# Fitting a nanobody to a DUF2624 domain

The target is a small DUF2624 domain-containing protein from the Terrabacteria group. The site is mostly helical and mixes aromatic and aliphatic side chains with several lysines. Every structure and outcome here is computed, so each verdict is a prediction and no affinity has been measured.

Target sequence: MFQLIKNYVSKMKIEDVRKFALKNGIELSDSELDFVYRFVKKNYEALYANPNIDLSKYKNHFSEENYQKIMKLVTEYKAKYLGM

Starting nanobody: QVQLVESGGGVVQPGRSLRLSCAASGSTFSIVTIGWYRQAPGKQRELVASINVVYNYINYADSVKGRFTISRDNSKNTMYLQMNSLKPEDTAVYYCYAVAFNLDPRDGDLFLKYWGQGTQVTVSS

In silico complex, binder last:
Amino acid sequence: MFQLIKNYVSKMKIEDVRKFALKNGIELSDSELDFVYRFVKKNYEALYANPNIDLSKYKNHFSEENYQKIMKLVTEYKAKYLGM
Amino acid sequence: QVQLVESGGGVVQPGRSLRLSCAASGSTFSIVTIGWYRQAPGKQRELVASINVVYNYINYADSVKGRFTISRDNSKNTMYLQMNSLKPEDTAVYYCYAVAFNLDPRDGDLFLKYWGQGTQVTVSS
């Protein structure tokens, strides 16, 4: 499983992040998009090792609306696909 | 692609037990979650139990806690549902399901869901 995730992240482009967010009802600003893209590229190993990492410390990189949408999406994805 | 085949359904009296099996085949290395849903006549399909195979989280519906046990045989790509103390309200078609990481995201989805054909469980005197 980890190797599949690593392979996906290695090929991930910034437009993939934009498309995924839009599909889930989230319109990221250019700065928010850049942050999410870089964050995932840099931190996917840590996120994989601990899926319950506290993300609230990154709140200030987003508008309040987008932060709430992102946190809701993370929670829903964990429940729906990961059984968490 | 993932294929799921259920077995072990049947007709039993209240208070008795059944064990359901789900054999997974195909791209099973991509499975992140495997579990059971059920659908009674005239009702919506509901989650019964699930296992996240990466982190080993196990979930049960409140209505089955303490009576049903989900387990895996890692060597056989087979999941089981042990159903004890069966009640008439457990009567349903039981579906195996799996969530797999999408190896080709051209569909736009990171995860894909797969369903078995279902196996009937009937609890009646």

Numbering runs sequentially along each chain, with no antibody scheme. The nanobody's CDR1 and CDR2 loops sit by the target's two termini and the region around target Y48, while CDR3 reaches across target Y8, F20 and Y81. All mutations are in the nanobody, and each mutant is built on and compared with the running best, initially the starting design.

## The aromatic patch and the flanking loops

What happens with S30→A, L110→F and F111→E together? S30 grazes target M1 and L4, L110 rests on target Y8 and F20, and F111 lies against target Y77, Y81 and L82.

Result: Predicted binding is far weaker, and the mutant is dropped. No reliable pose emerges. Putting a charged glutamate against a hydrophobic patch is a plausible cause, though the three mutations cannot be separated.

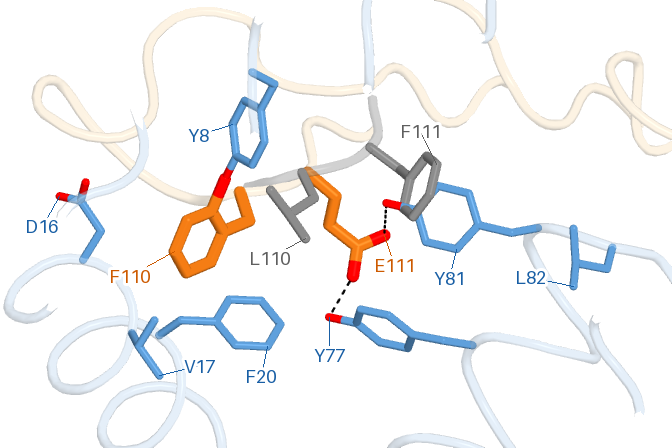
L110→F and F111→E near target Y8, F20, Y77, Y81 and L82, with old side chains gray, new ones orange and target residues blue. Dashes in these pictures mark polar contacts in a single prediction; the description keeps to bonds found in a majority of the models.

How about F29→S, V53→I and Y57→K? F29 leans on target L4, V53 has no lasting contact, and Y57 hydrogen-bonds to the target's N52 while touching its M84.

Result: This mutant is predicted to bind better and becomes the running best. S29 and K57 only skim the target, I53 stays clear, and the binder's F101 loses target L4. These thinner contacts do not explain the gain.

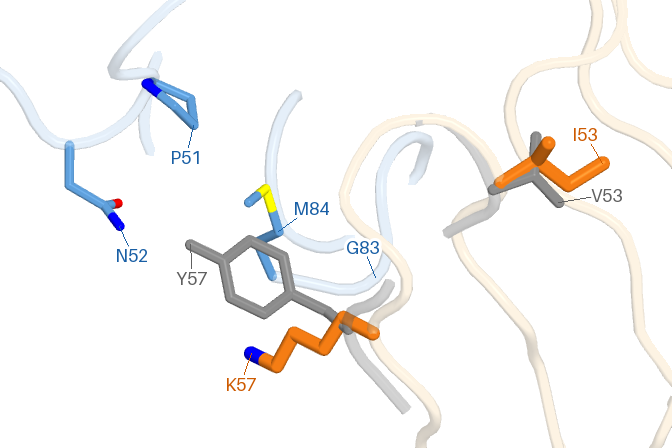
Y57→K and V53→I, with target P51, N52, G83 and M84.

What do V32→I and P105→F do? V32 sits against target M1 and L82, and P105 against target Y8, K11, M12 and D16.

Result: The pair is expected to hurt badly and is set aside. The complex has no dependable pose. Both replacements are larger, so crowding is possible, as is a change in CDR3's shape without its proline.

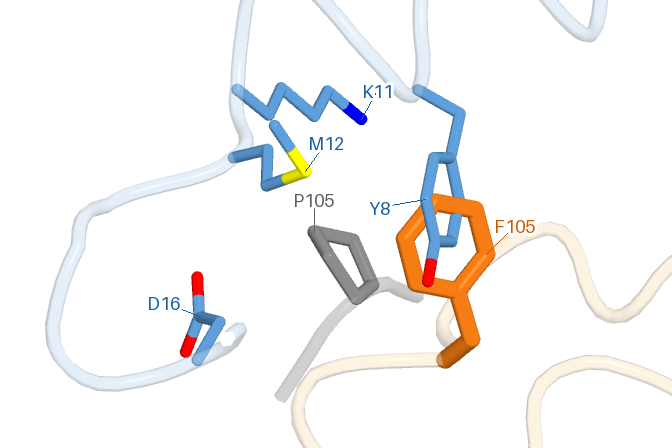
P105→F laid onto the earlier design's pose, beside target Y8, K11, M12 and D16.

## The lysine edge and the C-terminal backbone

Next, what about T28→I with G108→T? T28 makes no consistent contact, and G108 just brushes target F20 and K23.

Result: Predicted affinity increases, and both mutations join the running best. I28 stays off the target, but T108 meets target K19, F20 and K23 and hydrogen-bonds to K23. The binder's R106 trades a backbone hydrogen bond with target K19 for one to the backbone of target K11, also settling against target K13 and D16. Threonine filling a gap is a reasonable explanation, though I28 may contribute.

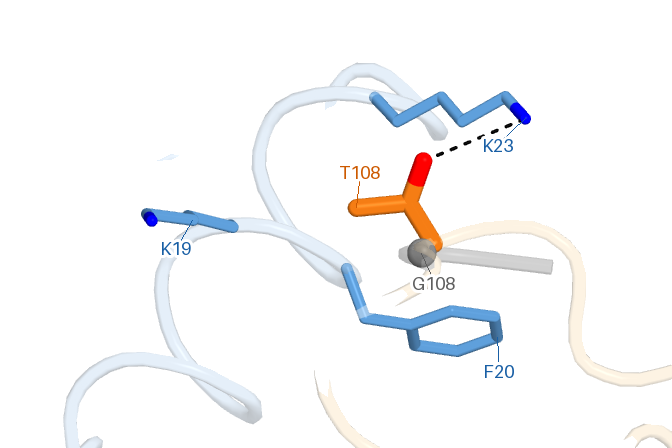
G108→T beside target K19, F20 and K23.

What does T33→Q change? This CDR1 threonine hydrogen-bonds to the backbone of target Y81.

Result: The mutant is a poorer predicted binder and is not kept. Q33 hovers near target K80 through G83 without making the bond, while binder T108 loses target F20 and binder K113 loses target K80. Glutamine is probably too long to put its polar group where threonine's hydroxyl sits.

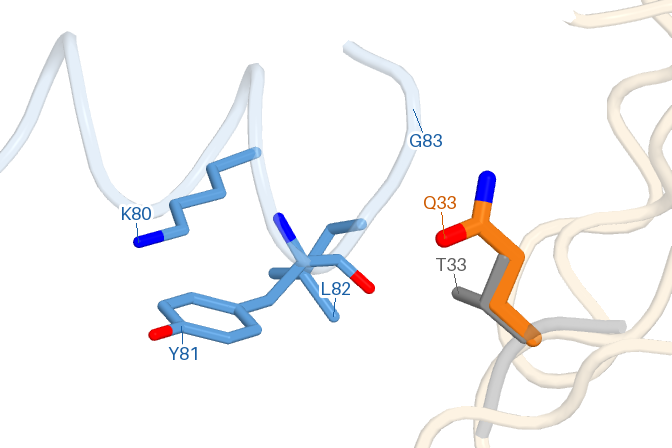
T33→Q with target K80, Y81, L82 and G83.

## CDR3 along the first helix

L103 rests on target L4. What follows from L103→G, which removes its side chain?

Result: Predicted binding is stronger, making this the new running best. G103 scarcely reaches target Y8, but the binder's F101 gains contact with target M1 and L4. Binder T108 forms a backbone hydrogen bond with target K23, though it leaves target F20. Shedding bulk may let the loop, and F101 with it, sit closer to the helix.

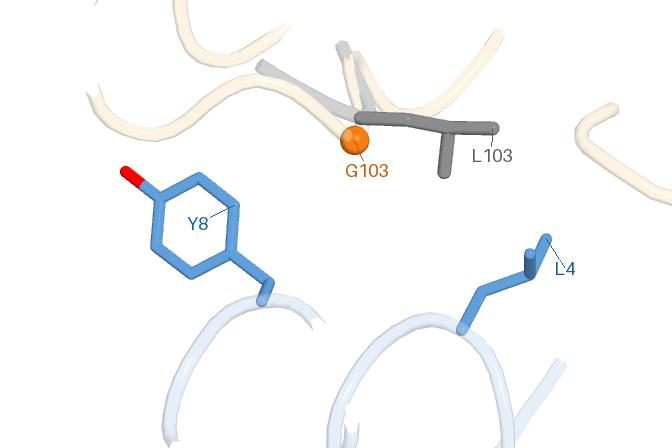
L103→G near target L4 and Y8.

How does P105→L fare on its own? The proline now lies against target Y8, K11 and M12.

Result: Predicted affinity decreases sharply, so proline stays. L105 keeps those partners and adds target D16, while binder R106 lets go of target K11, K13 and D16. Since leucine still reaches the same surface, the likely loss is proline's compact ring and its restraint on the backbone.

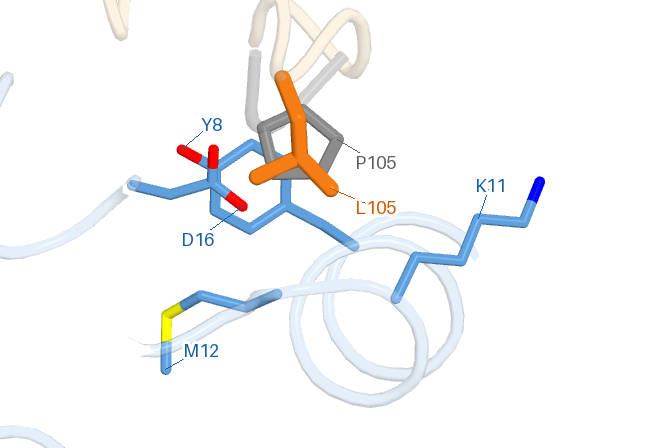
P105→L against target Y8, K11, M12 and D16.

What if L110→F is paired with F111→S? L110 now touches target Y8, F20 and Y77, and F111 covers target Y77, Y81 and L82.

Result: This mutant is predicted to bind much worse and is discarded. No trustworthy pose is found. Serine would leave a hydrophobic surface bare, and phenylalanine may not fit leucine's space. Either could be responsible.

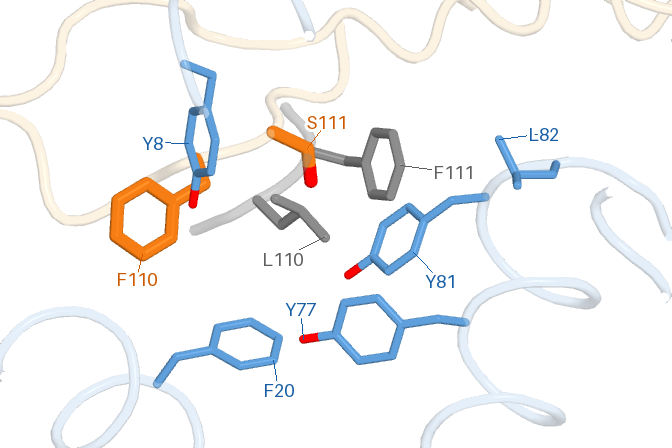
L110→F and F111→S laid onto the earlier design's pose, among target Y8, F20, Y77, Y81 and L82.

And P105→V with L110→F, leaving F111 in place? P105 and L110 both touch target Y8, with the proline also on target K11 and M12 and the leucine on target F20 and Y77.

Result: Predicted binding is again far weaker, and the running best stands. V105 keeps proline's partners and adds target D16, but F110 retains only target Y8. The rigid ring seems to fit poorly, although losing the proline could account for the drop by itself.

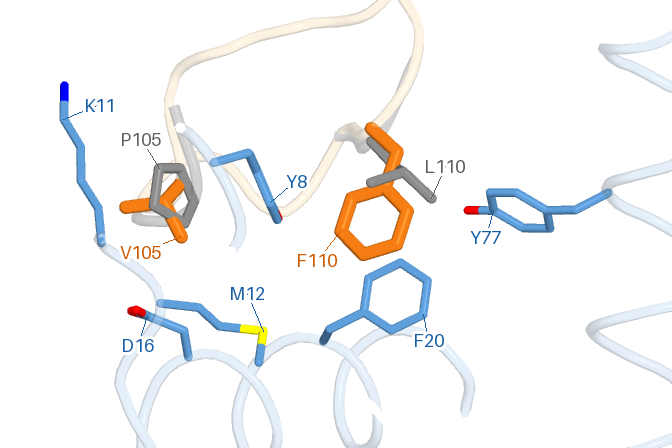
P105→V and L110→F with target Y8, K11, M12, D16, F20 and Y77.

## CDR2 and the N-terminal patch

Y55 hydrogen-bonds to the backbone of target Y48 and lies on target P51 and M84. What is the effect of Y55→S?

Result: The change is expected to hurt and is left out. S55 has no stable contact, and binder N59 loses its hydrogen bond to the backbone of target G83. Serine keeps a hydroxyl but apparently lacks the reach and packing surface of tyrosine.

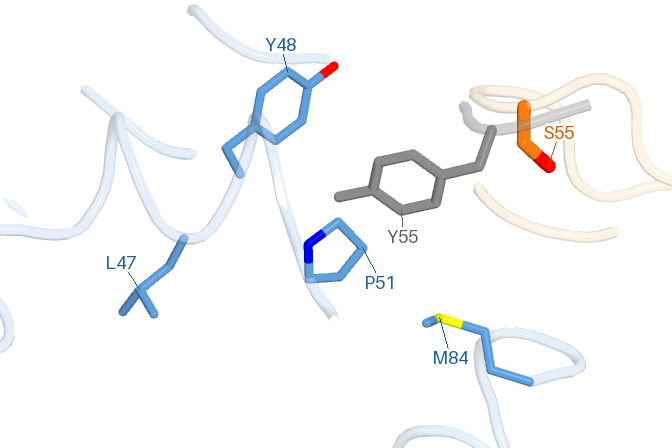
Y55→S near target L47, Y48, P51 and M84.

Back in CDR3, G103 is only just in range of target Y8. Where does G103→S lead?

Result: Predicted affinity is about the same, and glycine is retained. S103 is equally marginal against target Y8, and binder T108 regains target F20. Small size, more than glycine's special flexibility, appears to be what suits this position.

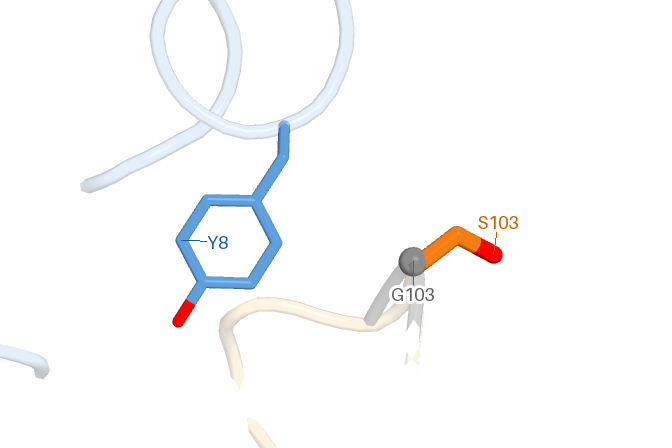
G103→S beside target Y8.

What comes of S29→D and F101→Y? S29 skims target M1 and L4, while F101 nestles among target M1, L4, I5 and Y8.

Result: The mutant is a far poorer predicted binder and goes no further. Both positions keep the same partners, so the contacts offer no explanation. A new charge and a new hydroxyl beside hydrophobic residues could each carry a cost for shedding water.

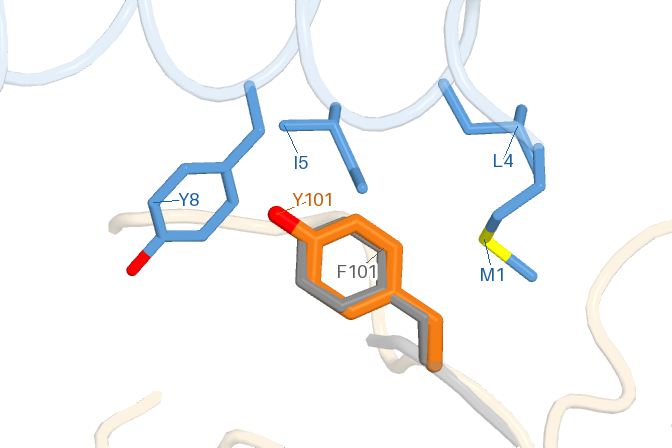
F101→Y among target M1, L4, I5 and Y8.

K57 now hydrogen-bonds to the backbone of target G83. What does the reversal K57→Y do?

Result: Predicted binding is essentially unchanged, and lysine stays. Y57 recovers its bond to the target's N52 and its contact with target M84, which binder Y55 gives up. The binder's own N52 picks up packing against target L82. The two arrangements look interchangeable, hinting that the earlier gain owes more to S29 or I53.

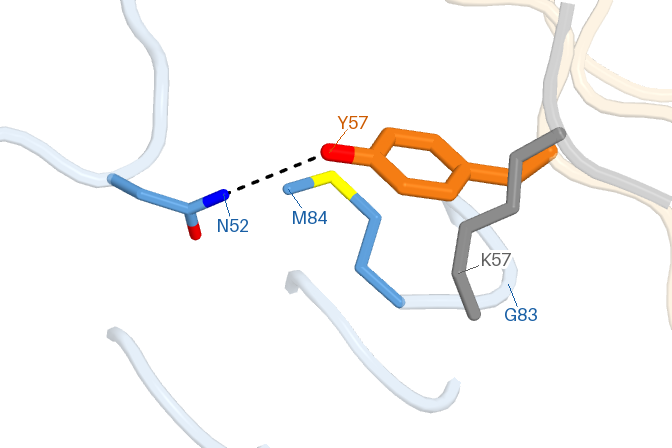
K57→Y with target N52, G83 and M84.

## The outer edge of CDR3 and the CDR2 rim

D109 forms a salt bridge with target K23. What happens when D109→K reverses the charge?

Result: The mutant is predicted to bind about as well and is not adopted. K109 only grazes target K23, and binder T108 loses its backbone bond to that lysine while regaining target F20. The salt bridge is probably exposed enough for water to compensate for its loss.

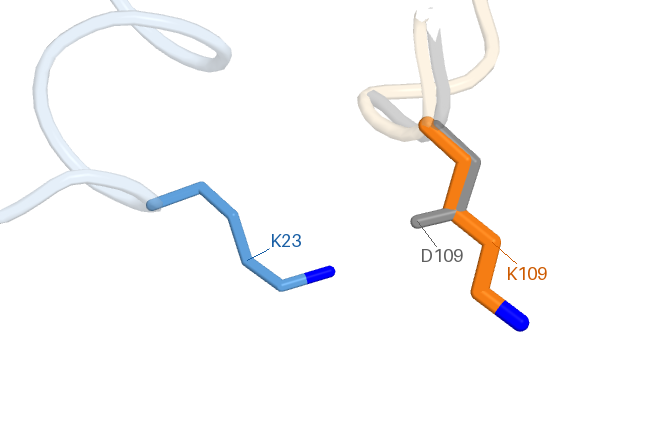
D109→K beside target K23.

How do T108→F and D109→G behave together? T108 lies along target K19 and K23, with a backbone hydrogen bond to the latter, and D109 pairs with the same K23.

Result: Predicted affinity decreases steeply, and neither mutation is kept. F108 touches both lysines without the hydrogen bond, and G109 loses contact. Binder R106 releases target K11, K13 and D16, while binder P105 gains D16. Since position 109 tolerates lysine, the bulky F108 is a natural suspect, but glycine could also loosen the loop.

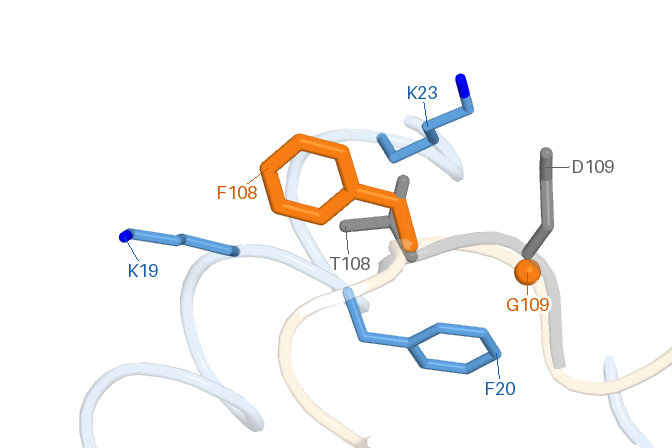
T108→F and D109→G near target K19, F20 and K23.

What about Y55→L with L110→S? Y55 bonds to the backbone of target Y48 and covers target P51 and M84, while L110 sits among target Y8, F20 and Y77.

Result: Predicted binding is much weaker, so the running best is unchanged. L55 keeps the packing but cannot make the hydrogen bond, and S110 hardly reaches target Y8 and F20. Both losses may contribute.

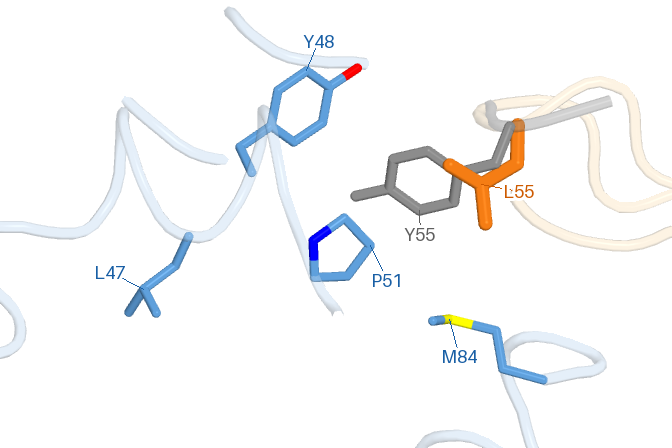
Y55→L with target L47, Y48, P51 and M84.

R106 hydrogen-bonds to the backbone of target K11, rests on target K13 and D16, and forms a salt bridge with D16. What does R106→K do?

Result: Predicted affinity holds roughly level, and arginine remains. K106 keeps only a glancing contact with target D16, which binder P105 now touches. Arginine's network therefore seems dispensable, and its loss is unlikely to be the whole explanation for P105→L or for T108→F with D109→G.

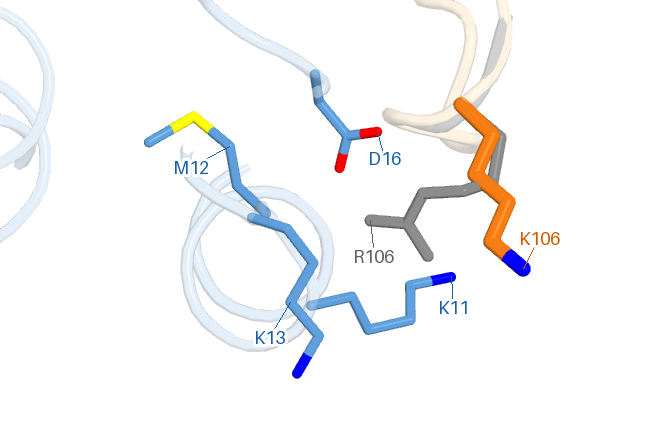
R106→K near target K11, M12, K13 and D16.

## The assembled interface

The overall best design carries T28→I, F29→S, V53→I, Y57→K, L103→G and G108→T. It is predicted to bind far better than the starting nanobody, and its interface is modelled with confidence.

Final nanobody: QVQLVESGGGVVQPGRSLRLSCAASGSISSIVTIGWYRQAPGKQRELVASINIVYNKINYADSVKGRFTISRDNSKNTMYLQMNSLKPEDTAVYYCYAVAFNGDPRDTDLFLKYWGQGTQVTVSS

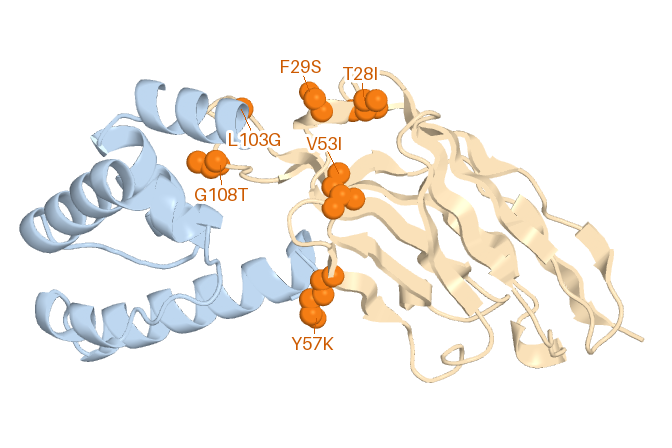
The whole final complex, with the target pale blue, the binder pale orange and side chains that differ from the start as orange spheres.

## What this target wants

The predictions favor a closely fitted, hydrophobic CDR3. Binder F101 covers target M1, L4, I5 and Y8, binder L110 sits among target Y8, F20 and Y77, and binder F111 covers target Y77, Y81 and L82. Every mutant altering these three is predicted to bind far worse, though each also carries another mutation. The evidence is more direct for proline at binder position 105 and a small residue, glycine or serine, at 103. Threonine looks well suited to 108, beside target K19 and K23.

Around that core, the predictions favor binder side chains of the right length to hydrogen-bond with the target's backbone: T33 to target Y81, and Y55 to target Y48. There is more freedom at binder positions 57, 106 and 109, where the single substitutions tried make little predicted difference, even when they break a salt bridge.

The changes to avoid are replacing P105, restoring bulk at 103, lengthening T33 and shortening Y55. With less certainty, the predictions also argue against phenylalanine at 108 or 110, and against polar or charged groups on the target's hydrophobic patches.